The target was a thioredoxin domain-containing protein from Pseudomonadota.

Target sequence: MRRCSLTTTWRSSLVALLAAALAACQPAGPKFKSTDITGADYGREFALFDHHGQARTLADFRGRAVILSFGFTHCPDICPTILADLAGAVASLGKDAERVQVLFVTVDPERDTRELLAGYVSAFDARFLGLYGDAEATARVAKEFKVFYEKRKAGDSYSVDHSAQSYVIDPKGRLRLFVRHDRIAADLPGDLRVLLAE

Starting minibinder: GDEEEKRRRIFREWMKDQIRKLEKMLEKVKEGEDEDDKQMEKLIKKLKKLQKKGDDMKLFLLLRVKFLRTLKRKRKKLAKRAQQ

All structures and binding outcomes described here came from computed predictions, and none was measured.

## Step 1: positions 10 and 21

The starting design served as the template. Swapping I to F at position 10 and K to D at position 21, both in the binder's first helix, decreased predicted affinity.

I10 had rested against target E115, whereas F10 leaned on L116. K21 had hydrogen-bonded to the backbone of target H74, while D21 only lay against P76. Losing that bond may have outweighed removing a positive charge near target R111.

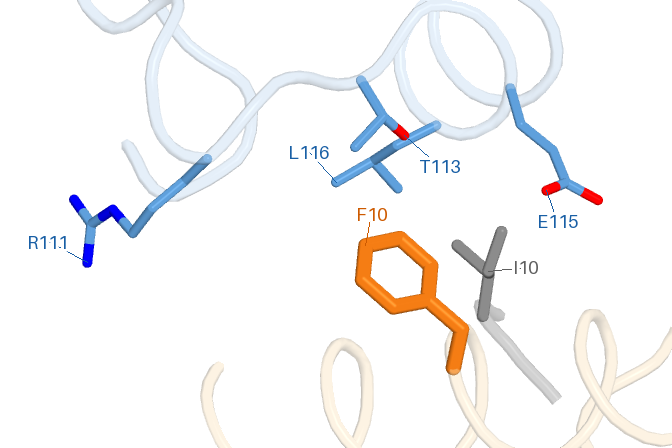
I to F at position 10 near target E115 and L116, with the old side chain gray, the new one orange and target residues blue. Only one of the repeated predictions is pictured each time, with dashes for its possible hydrogen bonds; some don't hold up in repeat predictions, and the text doesn't count them.

## Step 2: positions 64, 65 and 68

Three swaps in the third helix, R to E at position 64, V to A at position 65 and L to K at position 68, ranked far worse.

In the template, R64 hydrogen-bonded to the backbone of target C75 and P76, V65 touched P80, and L68 covered P76, D77 and P80. The variant could not be placed reliably. Proline rings offer nonpolar surface, which a small alanine and a charged lysine may have covered poorly.

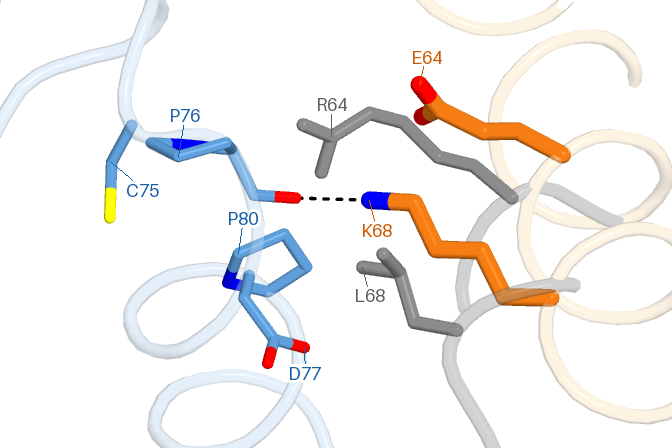
L to K at position 68 and R to E at position 64, beside target C75, P76, D77 and P80.

## Step 3: positions 58, 68 and 69

Predicted affinity fell sharply with K to Q at position 58, L to K at position 68 and R to A at position 69.

Binder K58 had lain against target A123, and R69 had formed a salt bridge with target D85, which alanine cannot do. The charge at position 68 was again suspect, but with the binding geometry uncertain, no swap could be singled out.

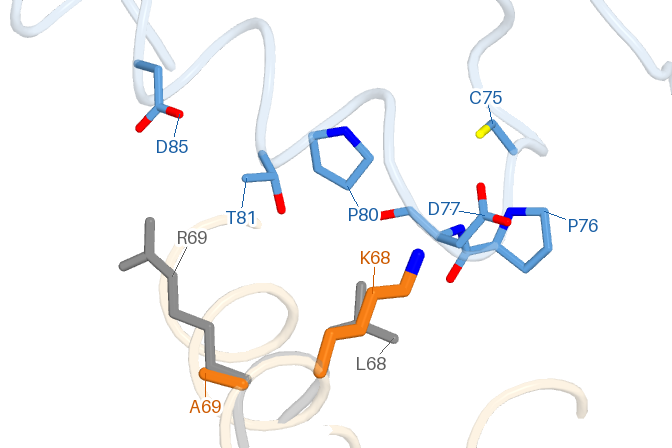
L to K at position 68 and R to A at position 69, overlaid on the earlier pose near target P76, D77, P80 and D85.

## Step 4: positions 14, 58 and 68

Combining W to D at position 14, K to I at position 58 and L to F at position 68 was predicted to be strongly deleterious.

W14, in the first helix, had hydrogen-bonded to target T73 and nestled among T73, H74, L116 and Y120. No dependable complex emerged for the variant. A small, charged aspartate was probably a poor substitute for a broad ring in this partly hydrophobic pocket.

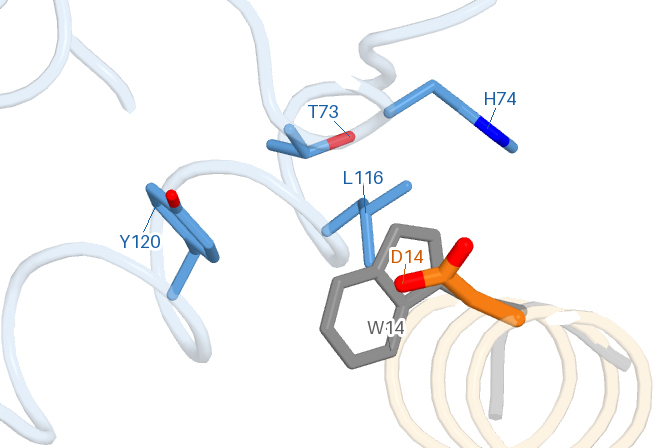
W to D at position 14, overlaid on the earlier pose among target T73, H74, L116 and Y120.

## Step 5: positions 11 and 14

With F to Y at position 11 and W to L at position 14, the design ranked far worse.

Binder F11 had covered L116 and G119 on a target helix, where glycine's lack of a side chain leaves room for a ring. Tyrosine kept that ring, while leucine gave up the aromatic surface at position 14, perhaps underfilling the pocket. The variant's placement was too uncertain to confirm this.

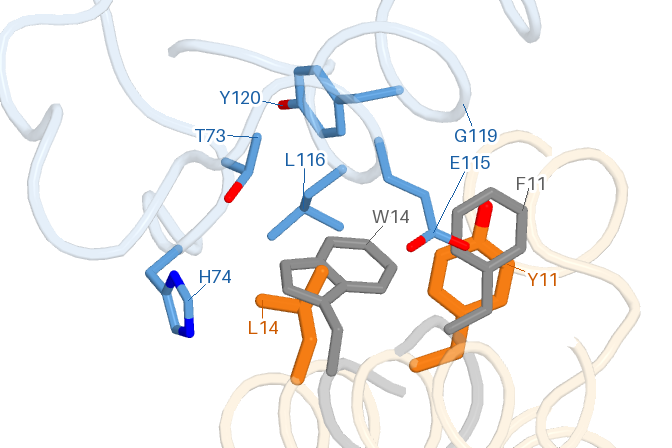
W to L at position 14 and F to Y at position 11, near target T73, H74, L116, G119 and Y120.

## Step 6: positions 14 and 58

Pairing W to L at position 14 with K to V at position 58 greatly decreased predicted affinity.

Again the model found no trustworthy arrangement. L14 had now fared badly with different partners, suggesting that hydrophobicity alone was insufficient beside target L116 and Y120. The short valine may also have failed to reach target A123.

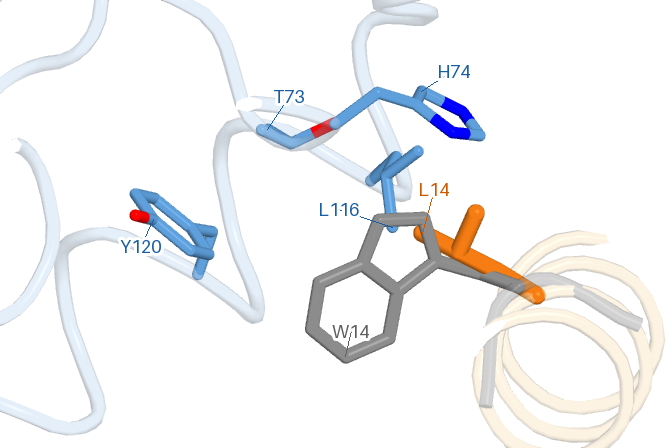
W to L at position 14, overlaid on the earlier pose beside target T73, H74, L116 and Y120.

## Step 7: positions 17, 25 and 58

The swaps D to S at position 17, M to L at position 25 and K to F at position 58 ranked far below the template.

In the first helix, D17 had hydrogen-bonded to target H74 and M25 had touched target P76. Both replacements were shorter, and phenylalanine put a rigid ring where flexible K58 had met target A123. Without a reliable structure, the cause stayed open.

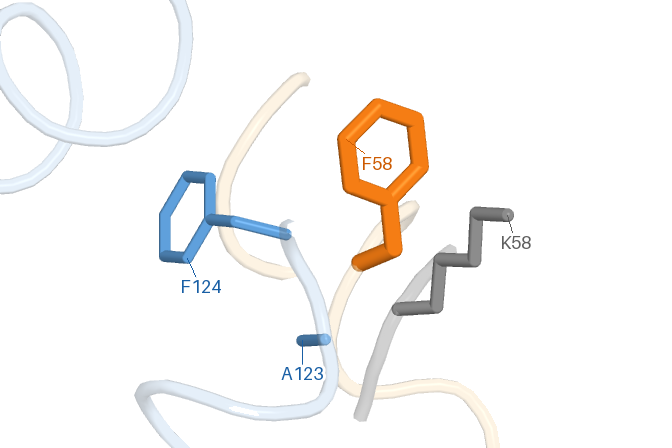
K to F at position 58, beside target A123 and F124.

## Step 8: positions 17, 64 and 69

A large drop in predicted affinity followed D to S at position 17, R to Q at position 64 and R to M at position 69.

All three original residues had made polar contacts, with target H74, the C75 and P76 backbone, and D85 respectively. Methionine could not keep the salt bridge to D85, a plausible cost, though the variant's own contacts could not be determined.

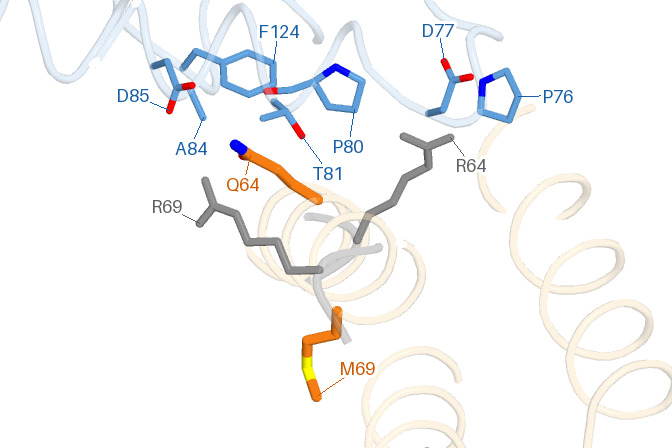
R to Q at position 64 and R to M at position 69, overlaid on the earlier pose near target P76, P80 and D85.

## Step 9: positions 11 and 64

Changing F to M at position 11 and R to N at position 64 was predicted to be highly deleterious.

Methionine removed the flat ring over target L116 and G119, and asparagine lacked arginine's reach toward the target's P76 loop. The complex was poorly defined, so the two effects could not be separated.

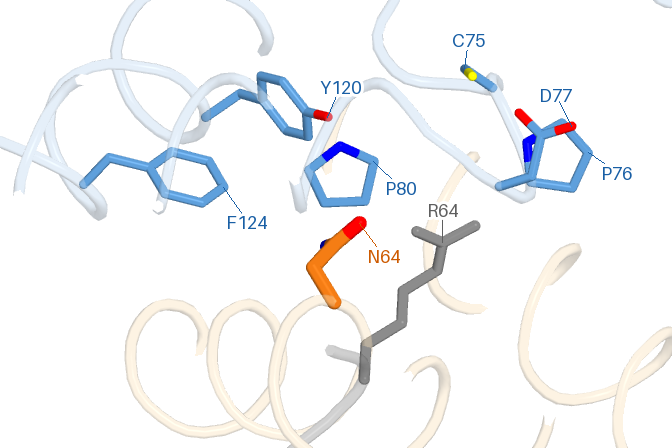
R to N at position 64, overlaid on the earlier pose near target C75, P76, D77 and P80.

## Step 10: positions 6, 11 and 17

The design ranked worse with K to Q at position 6, F to W at position 11 and D to G at position 17.

K6, early in the first helix, had formed a salt bridge with target E115. Neither Q6 nor G17 kept a persistent contact, so that bridge and the bond to target H74 disappeared. W11 still covered target G119, though not L116. The polar losses, or glycine's tendency to loosen a helix, could explain the decline.

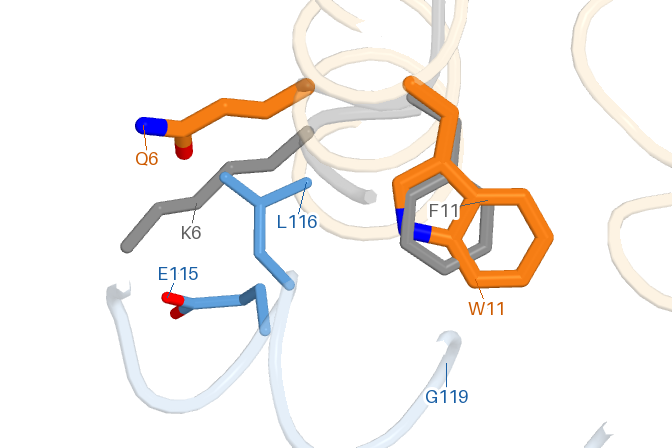
F to W at position 11 and K to Q at position 6, beside target E115, L116 and G119.

## Step 11: positions 11, 58 and 61

Predicted affinity decreased steeply with F to L at position 11, K to L at position 58 and L to K at position 61.

L61, in the third helix, had sat against target Y120 and F124. Lysine brought a charge to this aromatic patch, while position 11 lost its ring. Both were plausible liabilities, but the variant gave no credible binding mode to inspect.

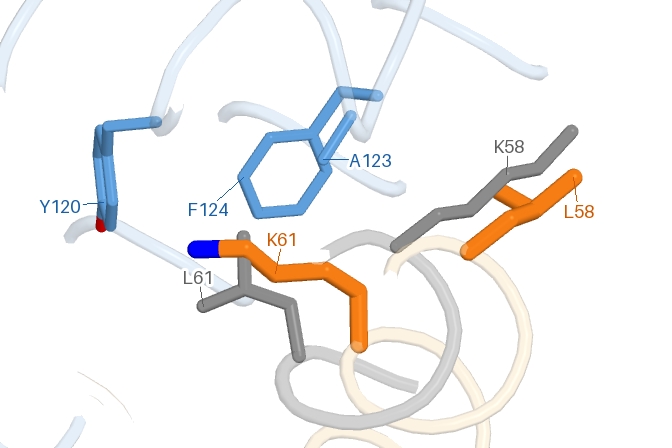
L to K at position 61 and K to L at position 58, near target Y120, A123 and F124.

## Step 12: positions 17 and 58

Together, D to S at position 17 and K to Y at position 58 ranked much worse.

Serine may have lost the bond to target H74, and tyrosine may have fitted awkwardly beside target A123. The binder's position was again unresolved, and neither swap had been tested alone.

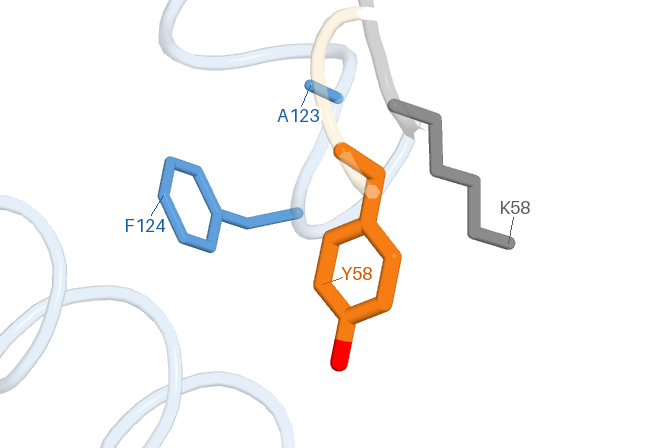
K to Y at position 58, next to target A123 and F124.

## Step 13: positions 11, 14 and 61

Predicted affinity increased greatly with F to Y at position 11, W to F at position 14 and L to M at position 61. This variant became the template.

F14 gave up the hydrogen bonds to target T73 but still contacted T73, H74, L116 and Y120, suggesting that the ring mattered more than those bonds. Flexible M61 kept target Y120 and F124 and added A123, while binder M57 shifted from A123 to G119. Y11 covered target G119 alone. Because Y11 had also appeared in step 5, the difference between those variants lay at positions 14 and 61.

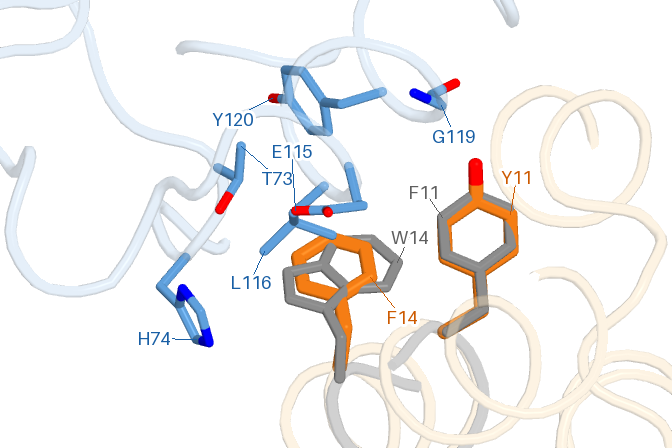
W to F at position 14 and F to Y at position 11, near target T73, H74, L116, G119 and Y120.

## Step 14: positions 10 and 25

Introducing I to N at position 10 and M to F at position 25 was predicted to be deleterious.

I10 had touched target E115 and L116 in the new template. Polar N10 made no lasting contact, and neighboring Y11 lost its hold on target G119. F25 met target P76 just as methionine had, so the lost nonpolar contact at position 10 seemed the likelier cause.

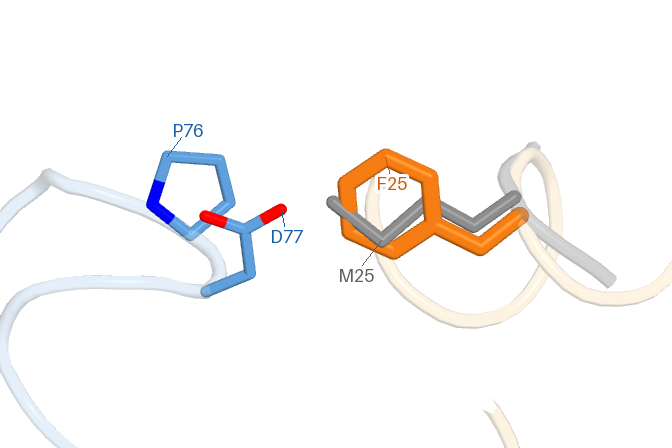
M to F at position 25, beside target P76 and D77.

## Step 15: positions 11 and 64

With Y to W at position 11 and R to D at position 64, the design ranked better and replaced the template.

W11 kept the contact with target G119 and added a hydrogen bond to the E115 backbone, which its ring NH is suited to donate. D64 lost arginine's bonds to the target's C75 and P76 backbone and only grazed P80. Meanwhile, binder Q18 met P76 and bonded to its backbone, M61 reached target P80, and F14 left target H74.

R64 was therefore dispensable here, perhaps because Q18 took over at the loop. W11 had also appeared in step 10, which ranked worse, so its value may have depended on the accompanying residues.

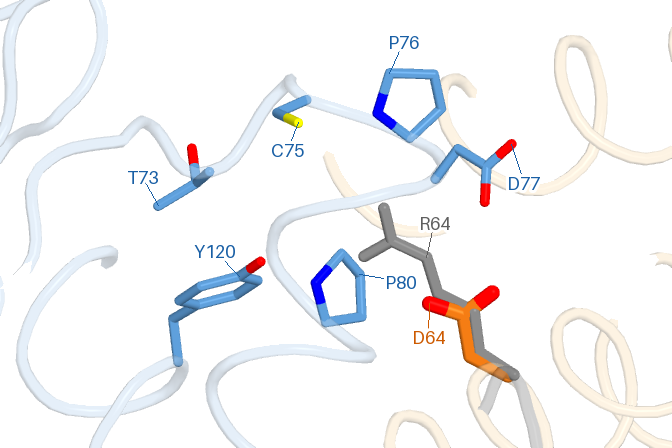
R to D at position 64, near target C75, P76, D77 and P80.

## Step 16: positions 6, 10 and 25

Swapping K to W at position 6, I to R at position 10 and M to E at position 25 lowered predicted affinity substantially.

W6 rested on target E115 without the salt bridge, R10 only brushed target R111, T113 and L116, and E25 no longer held P76. The W11 hydrogen bond and the contact between binder M57 and target G119 also vanished. Removing a complementary charge while adding charges at nonpolar contacts probably loosened the fit.

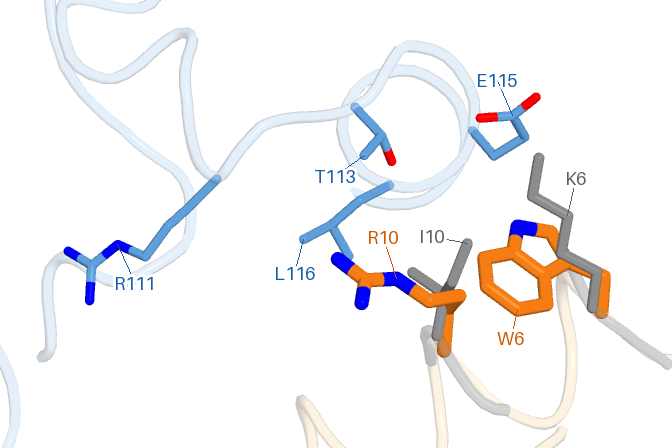
I to R at position 10 and K to W at position 6, near target R111, T113, E115 and L116.

## Step 17: positions 14 and 75

The pair F to L at position 14 and R to Q at position 75 ranked far worse.

L14 touched target T73, H74 and L116 but lost Y120, consistent with a need for an aromatic ring. In the third helix, binder R75 had formed a salt bridge with target D77, which neutral Q75 did not replace. Binder K6 and W11 also lost their bonds to target E115, and K58 left A123, suggesting a wider disturbance.

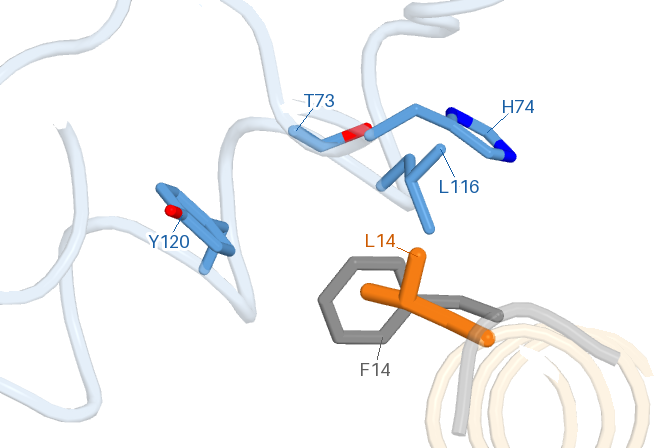
F to L at position 14, among target T73, H74, L116 and Y120.

## The resulting design

The best design came from step 15. It carried F to W at position 11, W to F at position 14, L to M at position 61 and R to D at position 64. It ranked far better than the start, and its interface was predicted with confidence.

Final sequence: GDEEEKRRRIWREFMKDQIRKLEKMLEKVKEGEDEDDKQMEKLIKKLKKLQKKGDDMKLFMLLDVKFLRTLKRKRKKLAKRAQQ

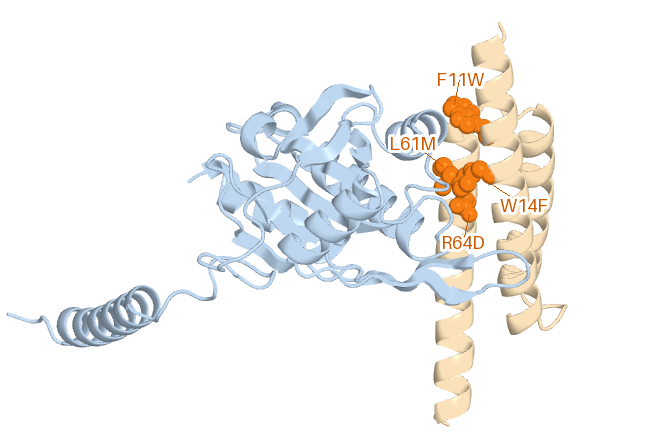
The whole final complex, with the target pale blue, the binder pale orange and side chains that differ from the start as orange spheres.

## What the predictions favored

On the binder's first helix, the predictions favored aromatic rings: F14 against target T73, L116 and Y120, and W11 over G119. Nonpolar I10 flanked them at target E115 and L116, while Q18, K21 and M25 held the target loop bearing H74 and P76.

On the third helix, they favored flexible, hydrophobic M61 across target P80, Y120, A123 and F124, with V65 and L68 also covering P80. Position 64 tolerated a short aspartate with little contact. Positive side chains complemented the target's acids, pairing K6 with E115, R69 with D85 and R75 with D77.

The predictions disfavored non-aromatic residues at positions 11 and 14, charges at the nonpolar positions 10, 25, 61 and 68, and loss of the salt bridges. Every variant replacing binder D17 or K58 also ranked worse, although D17 made no contact in the final model. Since swaps always came in groups, these preferences remained inferences from combinations.